# Fitting a helical minibinder to a cAMP-binding protein

Our starting design is a 63-residue minibinder whose two helices lie along a helix of a cAMP-binding protein from Pseudomonadota. The binder's second helix also reaches neighboring strands and helices.

The target: MNLIELFRHETDVAAIPAGQAVFRAGEPGNVMYVLISGTADVMVGDVVVERAEPGALLGEMALVEHAPRTATVTAVRDCVLVPIDAARFHFLVQQTPYFATHVMKVMAERLRKMDLRLLEAQAKKPG

The starting design: MSKKEIRALMKKVLAELEKAIERVEKALAKVSKSSSNKGLRAHAKEQLEFAREMKKYISKLLQ

Modelled complex:
């Protein structure tokens, strides 16, 4: 079972047209999102630091003790997302082992991509 | 899958997450703190913070 299939019957979805923000840096936030379809850019300032594809987690820091959005997430293609608040996240992790393993796999993959981005930044010399 | 198989899978994936955390921590330490890297460094720190919290939370569930 993958994460998109887990939410196949979900009716509480956000539909964000291409070019529009899912959320903006500095906004208060109390939900994370699972990207079901589309693609989005994660931006800090003017820099795209990650491209999100279906299965990605977005805004997950709202579920830790720190609430303000640190990045702007902008839809590149029309996006459908499932909002998940803290209570639902903890319930899913505890009651749905496939959700927990998927979250960890997604995080591990995101970190592997970040490792590559950081290596690229090391190779760059400031002008 | 059985409960034992699920726990084994969770432990395996948790170990993979830990390795990824360690790699990013090492790479981040080598990236300069210049203004051009500020956003990337901030985003990396955010990803690490959440991943560490997930590792801690899942480890407690497996005890």
């Amino acid at each position: 079972m993958n994460l998109i299939e887990l939410f196949r019957h979900e009716t509480d979805v956000a539909a964000i047209p291409a070019g529009q923000a899912v959320f903006r840096a500095g906004e208060p936030g109390n939900v994370m999102y699972v990207l079901i379809s589309g693609t989005a850019d994660v931006m800090v300032g003017d820099v795209v630091v990650e491209r999100a594809e279906p299965g990605a987690l977005l805004g997950e820091m709202a579920l830790v003790e720190h609430a303000p959005r640190t990045a702007t997430v902008t839809a590149v293609r029309d996006c459908v997302l499932v909002p998940i608040d803290a209570a639902r996240f903890h319930f899913l992790v505890q009651q749905t082992p496939y959700f927990a393993t998927h979250v960890m796999k997604v995080m591990a993959e995101r970190l592997r991509k970040m490792d590559l981005r950081l290596l690229e930044a090391q190779a760059k010399k400031p002008g | 899958m059985s409960k034992k198989e699920i726990r084994a899978l969770m432990k395996k994936v948790l170990a993979e997450l830990e390795k990824a955390i360690e790699r990013v921590e090492k790479a981040l330490a080598k990236v300069s703190k210049s203004s051009s890297n500020k956003g990337l460094r901030a985003h990396a720190k955010e990803q690490l913070e959440f991943a560490r919290e997930m590792k801690k939370y899942i480890s407690k569930l497996l005890q």

Binder helix 1 follows the target from P97 to Q122, covering M104, M107, L111, M114 and L118. All structures and outcomes here are computed predictions, and real binding may differ. Each trial modifies the working design, the best so far. Mutated residues are always the binder's, and the partners they touch are the target's.

## Trial 1

We begin with V31→F, G39→V and A51→W. Loop residue V31 rests on target L118 and A121. In helix 2, G39 grazes V44, and A51 grazes M107 and L111.

The variant ranks far lower. V39 and W51 add contacts, but binder A27 loses its backbone hydrogen bond to target Q122. The combined bulk may unseat helix 1.

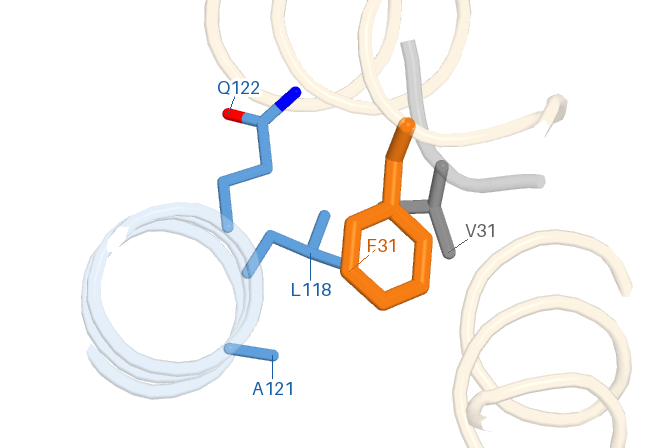
V31→F near target L118, A121 and Q122, with the old side chain gray, the new orange and the target blue. Each close-up shows one of several predicted models, with close polar atoms joined by dashes; the text follows the consensus of the predictions, so the two can differ.

## Trial 2

Next come E16→D, L40→Y and E46→Q. E16 skims target A108 and R112, L40 meets M114, R117 and L118, and E46 touches M61 and hydrogen-bonds to T70.

The ranking hardly moves. Y40 trades M114 for V49, and Q46 adds a bond to target P68's backbone. Losses elsewhere, including the Q122 bond, may offset this.

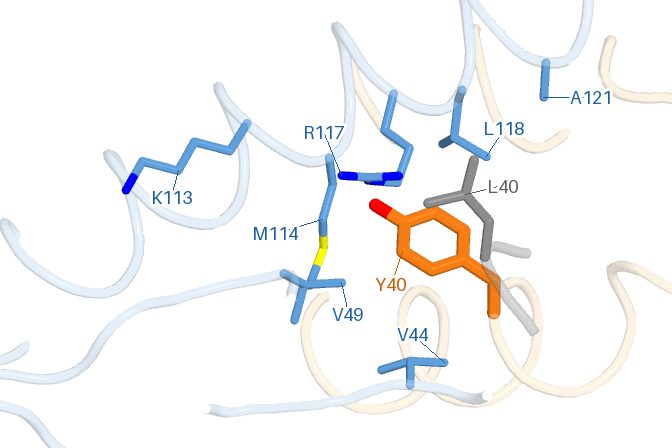
L40→Y among target V49, M114, R117 and L118.

## Trial 3

Consider E46→V, A51→F and Y57→F, all in helix 2. E46 bonds to target T70, A51 brushes M107 and L111, and Y57 touches V93 and bonds to Q94.

The calculation strongly disfavors this set. Both hydrogen bonds disappear, and while F51 presses against M107 and L111, binder L17 and A20 lose target A108. Crowding at position 51 is plausible, though not isolated.

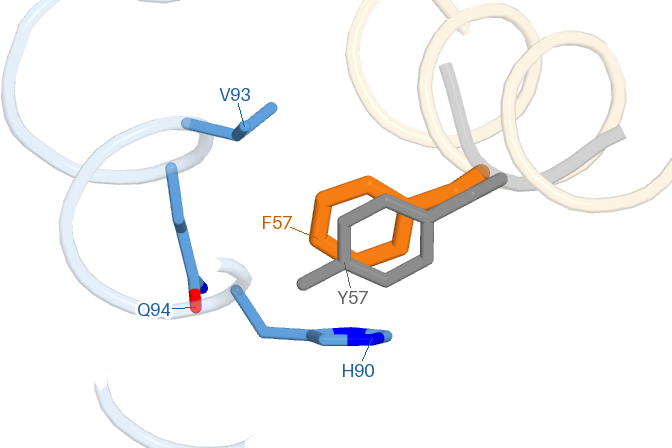
Y57→F beside target H90, V93 and Q94.

## Trial 4

Helix 1 receives E16→Q, L17→Y and L28→K. E16 lies near target R112, L17 sits against M104, M107 and A108, and L28 covers L118.

This is a poorer predicted binder. Y17 adds L111, but Q16 has no lasting partner and K28 scarcely reaches L118. These nonpolar patches may suit leucine better than a hydroxyl or charge.

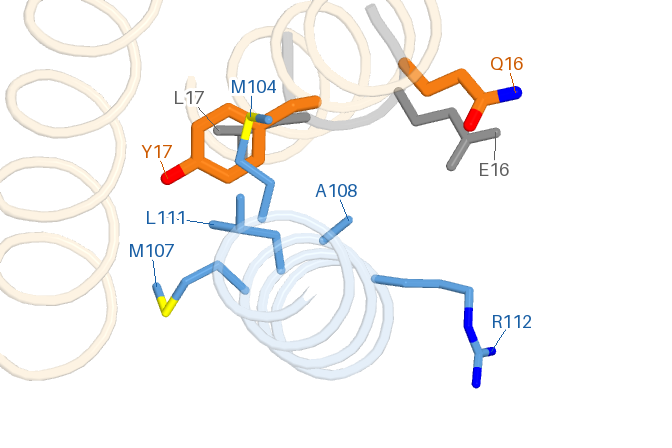
L17→Y and E16→Q along target M104, M107, A108, L111 and R112.

## Trial 5

Now take S35→N and H43→Y. Loop residue S35 has no regular partner, while H43 contacts target V49 and M114 and hydrogen-bonds to E50.

The pair ranks higher and becomes the working design. Y43 spreads across target V42, V44, V49 and M114, and binder Q47 gains a bond to target E60. Since N35 stays uninvolved, the likely cause is the larger ring covering those strand valines.

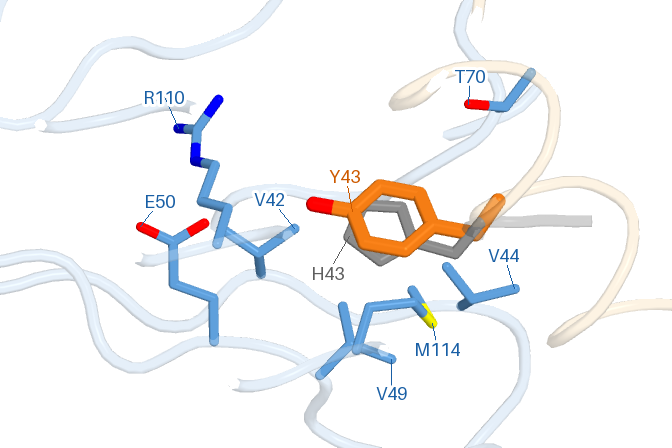
H43→Y among target V42, V44, V49, E50 and M114.

## Trial 6

What about G39→V and F50→K? G39 brushes target V44, and F50 nestles among E60, V64, F89, V103 and M107.

The calculation has no clear preference, so the working design stays. V39 finds no stable contact, and K50 meets M61, close to positively charged R110. The contacts don't explain why losing the ring costs so little.

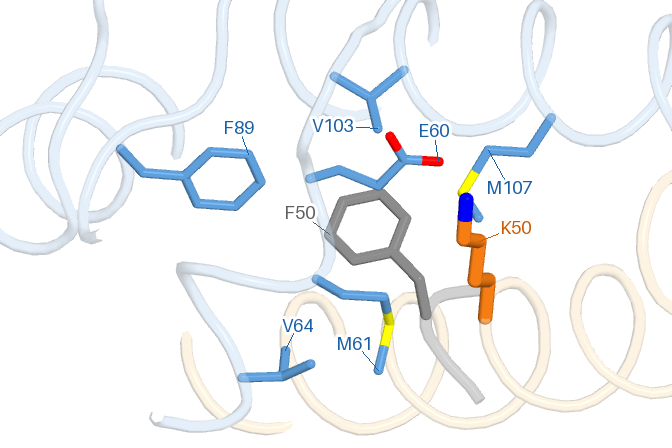
F50→K with target E60, M61, V64, F89 and M107.

## Trial 7

Here we have R23→E and A51→T. R23, in helix 1, just reaches target D115, and A51 skims M107 and L111.

The variant underperforms in silico. E23 puts negative charge beside D115, and T51 leans on L111. Repulsion could be responsible, as could a larger side chain at position 51.

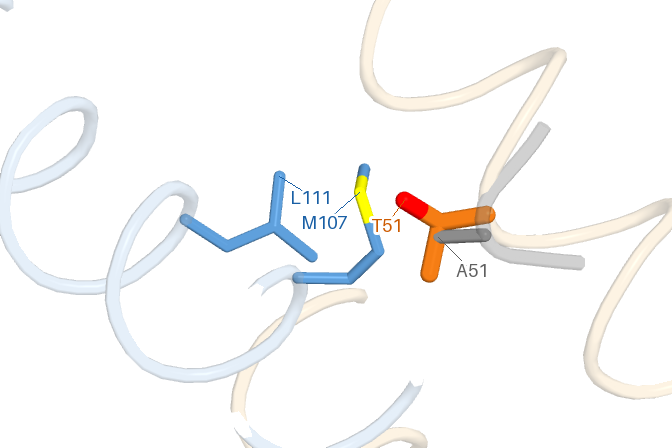
A51→T beside target M107 and L111.

## Trial 8

We turn to E46→D and K60→E. E46 engages target M61 and T70, whereas binder K60 has no persistent contact.

The two designs rank about equally. D46 keeps both partners and the hydrogen bond, which may explain the tolerance despite target E65's like charge nearby.

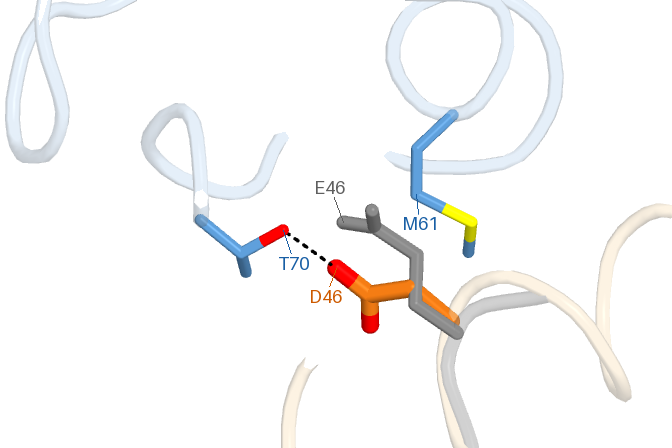
E46→D beside target M61 and T70.

## Trial 9

Still in helix 2, we try L48→F and E53→V. L48 grazes target L111, and E53 rests against V64.

Predicted binding is much the same. Each replacement touches its partner as before, so the added hydrophobic surface probably finds little new to cover.

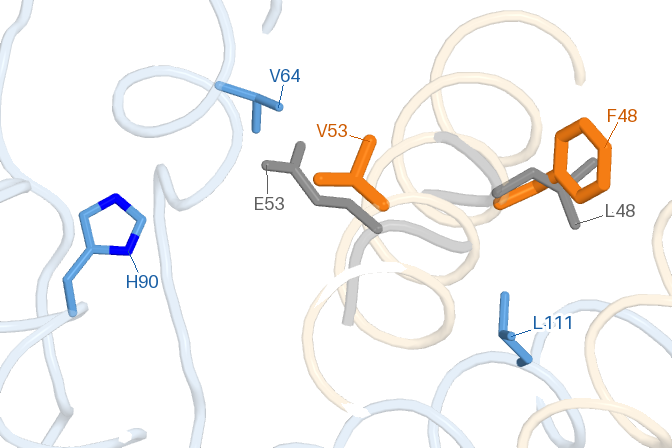
E53→V and L48→F with target V64, H90 and L111.

## Trial 10

This trial pairs I21→Y with E53→L. I21, in helix 1, lightly contacts target L111, while E53 meets V64.

By the model, this variant is far less likely to bind. It cannot be placed reliably, leaving no contacts to interpret. Tyrosine may be too bulky at position 21, but L53 could also contribute.

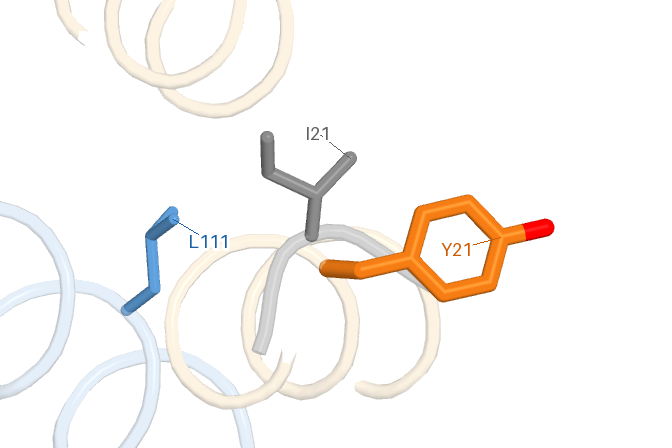
I21→Y near target L111, with the variant overlaid on the working design's pose.

## Trial 11

Now consider R23→V and A27→K. R23 skirts target D115, and A27 touches L118 while its backbone bonds to Q122.

We see roughly a tie. V23 contacts D115 and K27 forms a salt bridge with it, but binder K30 loses target Q122. Such bridges often gain little, since water competes for the charges.

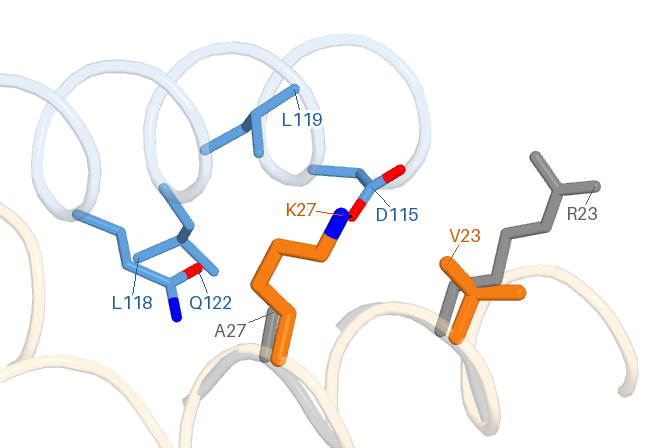
A27→K and R23→V near target D115, L118, L119 and Q122.

## Trial 12

The mutations are V24→L and Y57→M. V24 sits among target L111, M114 and D115, and Y57 lies against V93.

This pair outperforms the working design in silico and is carried forward. L24 keeps the same partners, while M57 reaches F89, H90 and V93. Binder A27 shifts to target D115 and L119, and binder S32 gains a backbone bond to Q122. Flexible methionine may fit its patch better, or leucine may reseat helix 1.

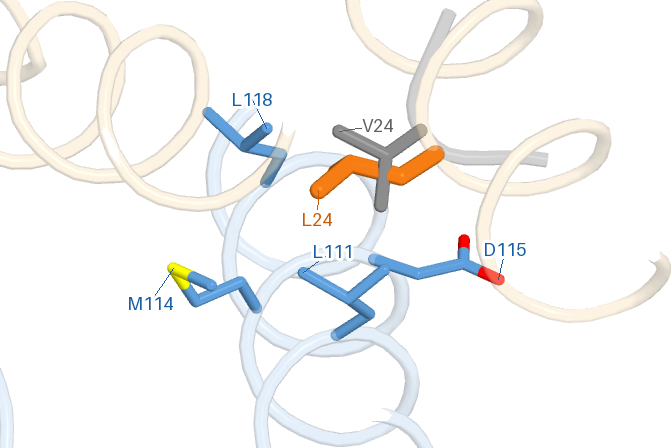
V24→L among target L111, M114, D115 and L118.

## Trial 13

Take Q47→R, E53→N and I58→E together. Q47 hydrogen-bonds to target E60 and R110 and touches M107 and M114. E53 meets V64, and I58 meets M104.

The set ranks lower. R47 forms a salt bridge with E60 but approaches positive R110, N53 loosens from V64, and E58 lies against A100 and M104. Either new charge may be poorly accommodated.

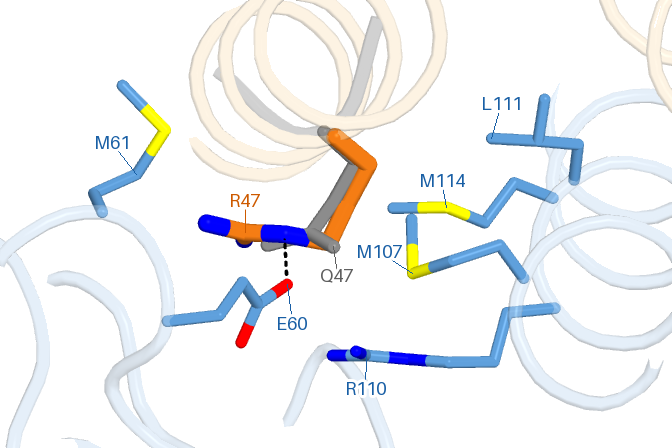
Q47→R among target E60, M107, R110 and M114.

## Trial 14

Next are V13→K and A44→Y. V13 contacts target M104 and K105, while A44 only brushes M114 and L118.

Neither design is clearly favored. K13 swaps K105 for T101, and Y44 settles against M114 and L118. Binder A27 loses target D115 and L119, perhaps canceling any gain.

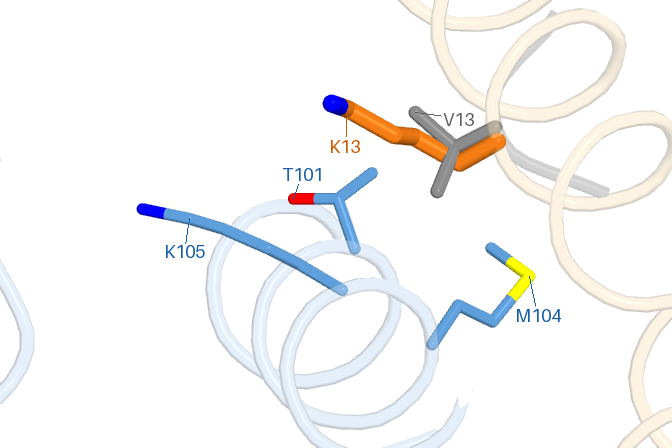
V13→K near target T101, M104 and K105.

## Trial 15

What happens with F50→Y and M57→T? F50 touches target E60, V64, F89 and M107, and M57 spans F89, H90 and V93.

We get a much poorer predicted binder. Y50 gains M61 but loses V64 and F89, and T57 disengages. Since lysine was tolerated at position 50, short threonine is a reasonable suspect, although tyrosine's hydroxyl may also fit badly.

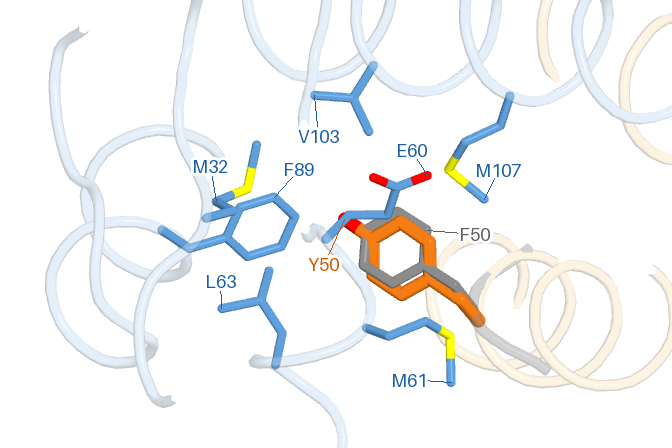
F50→Y among target E60, M61, F89 and M107.

## Trial 16

Here come V13→D, Q47→S and M54→V. V13 lies against target M104 and K105, Q47 bonds to E60 and R110, and M54 touches F89 and V103.

The calculation favors this set, and all three join the working design. D13 keeps both partners, S47 touches only M114, and V54 retains V103. Contacts alone don't explain the gain. Smaller side chains may ease crowding, or aspartate may complement K105's positive charge.

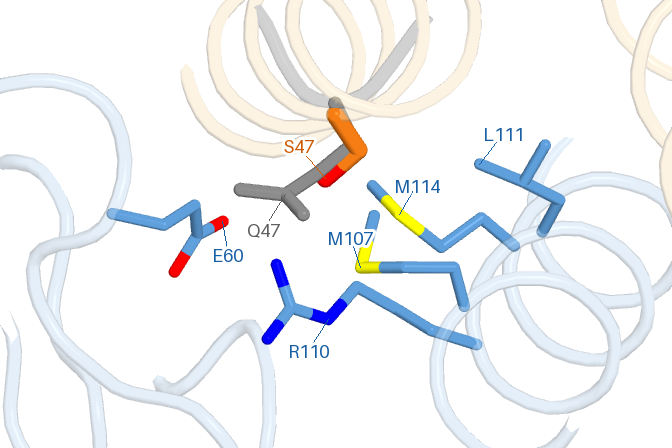
Q47→S among target E60, M107, R110 and M114.

## Trial 17

We now try V31→N and A44→W. V31 contacts target L118 and Q122, and A44 skims M114 and L118.

This variant is less likely to bind, by the model. W44 covers M114 and L118, but binder N31 loses target Q122, and binder S32 loses its backbone bond there. Added polarity or bulk may displace the loop.

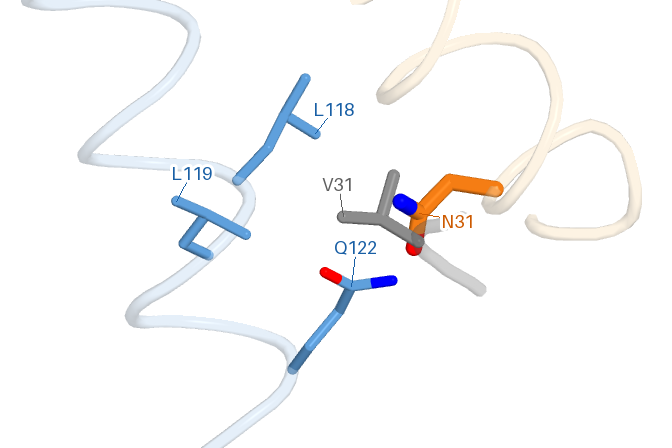
V31→N beside target L118, L119 and Q122.

## Trial 18

Consider E16→Q and L40→E. E16 now forms a salt bridge with target R112, while L40 touches V49, R117 and L118.

The ranking is essentially unchanged, and the working design stands. Q16 merely grazes A108, while E40 bridges to R117. One charge pair may compensate for the other.

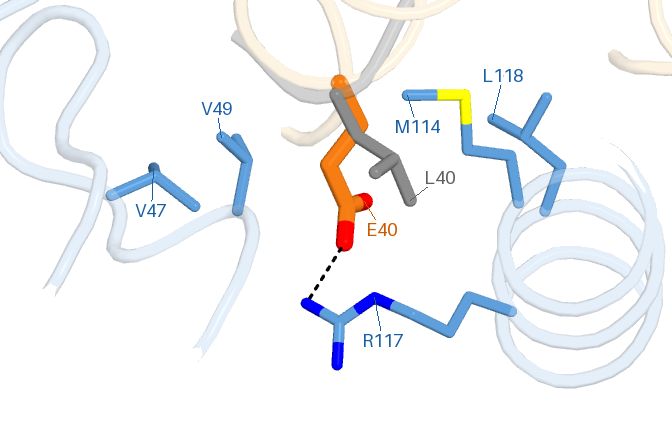
L40→E among target V49, R117 and L118.

## What this target wants

The best design comes from trial 16 and ranks far higher than the start. It carries V13→D, V24→L, S35→N, H43→Y, Q47→S, M54→V and Y57→M.

Its sequence: MSKKEIRALMKKDLAELEKAIERLEKALAKVSKSNSNKGLRAYAKESLEFAREVKKMISKLLQ

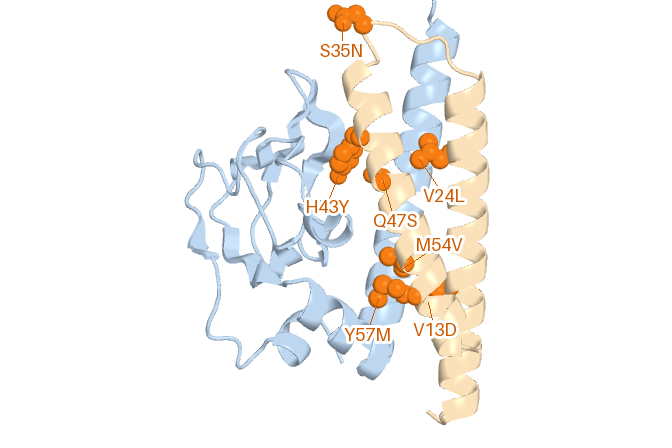
The final complex, with the target pale blue, the binder pale orange and mutated side chains as orange spheres.

The predictions favor an aliphatic binder face, with L17, A20, I21, L24, L28 and V31 following the target helix from M107 to Q122. On helix 2, they favor tyrosine at 43 over the target's strand valines and methionine at 57 against target F89, H90 and V93. Compact residues at binder 47 and 54, with aspartate at 13, are favored as a group. Binder position 46 accepts several polar side chains that keep the bond to target T70.

The calculations argue against enlarging binder A51, placing tyrosine at 17 or 21, replacing V31, or shortening residue 57 to threonine. Charges facing nonpolar patches or like charges deserve caution, though some are tolerated. Because mutations came in groups, these remain inferences, and extra contacts alone do not make a better predicted binder.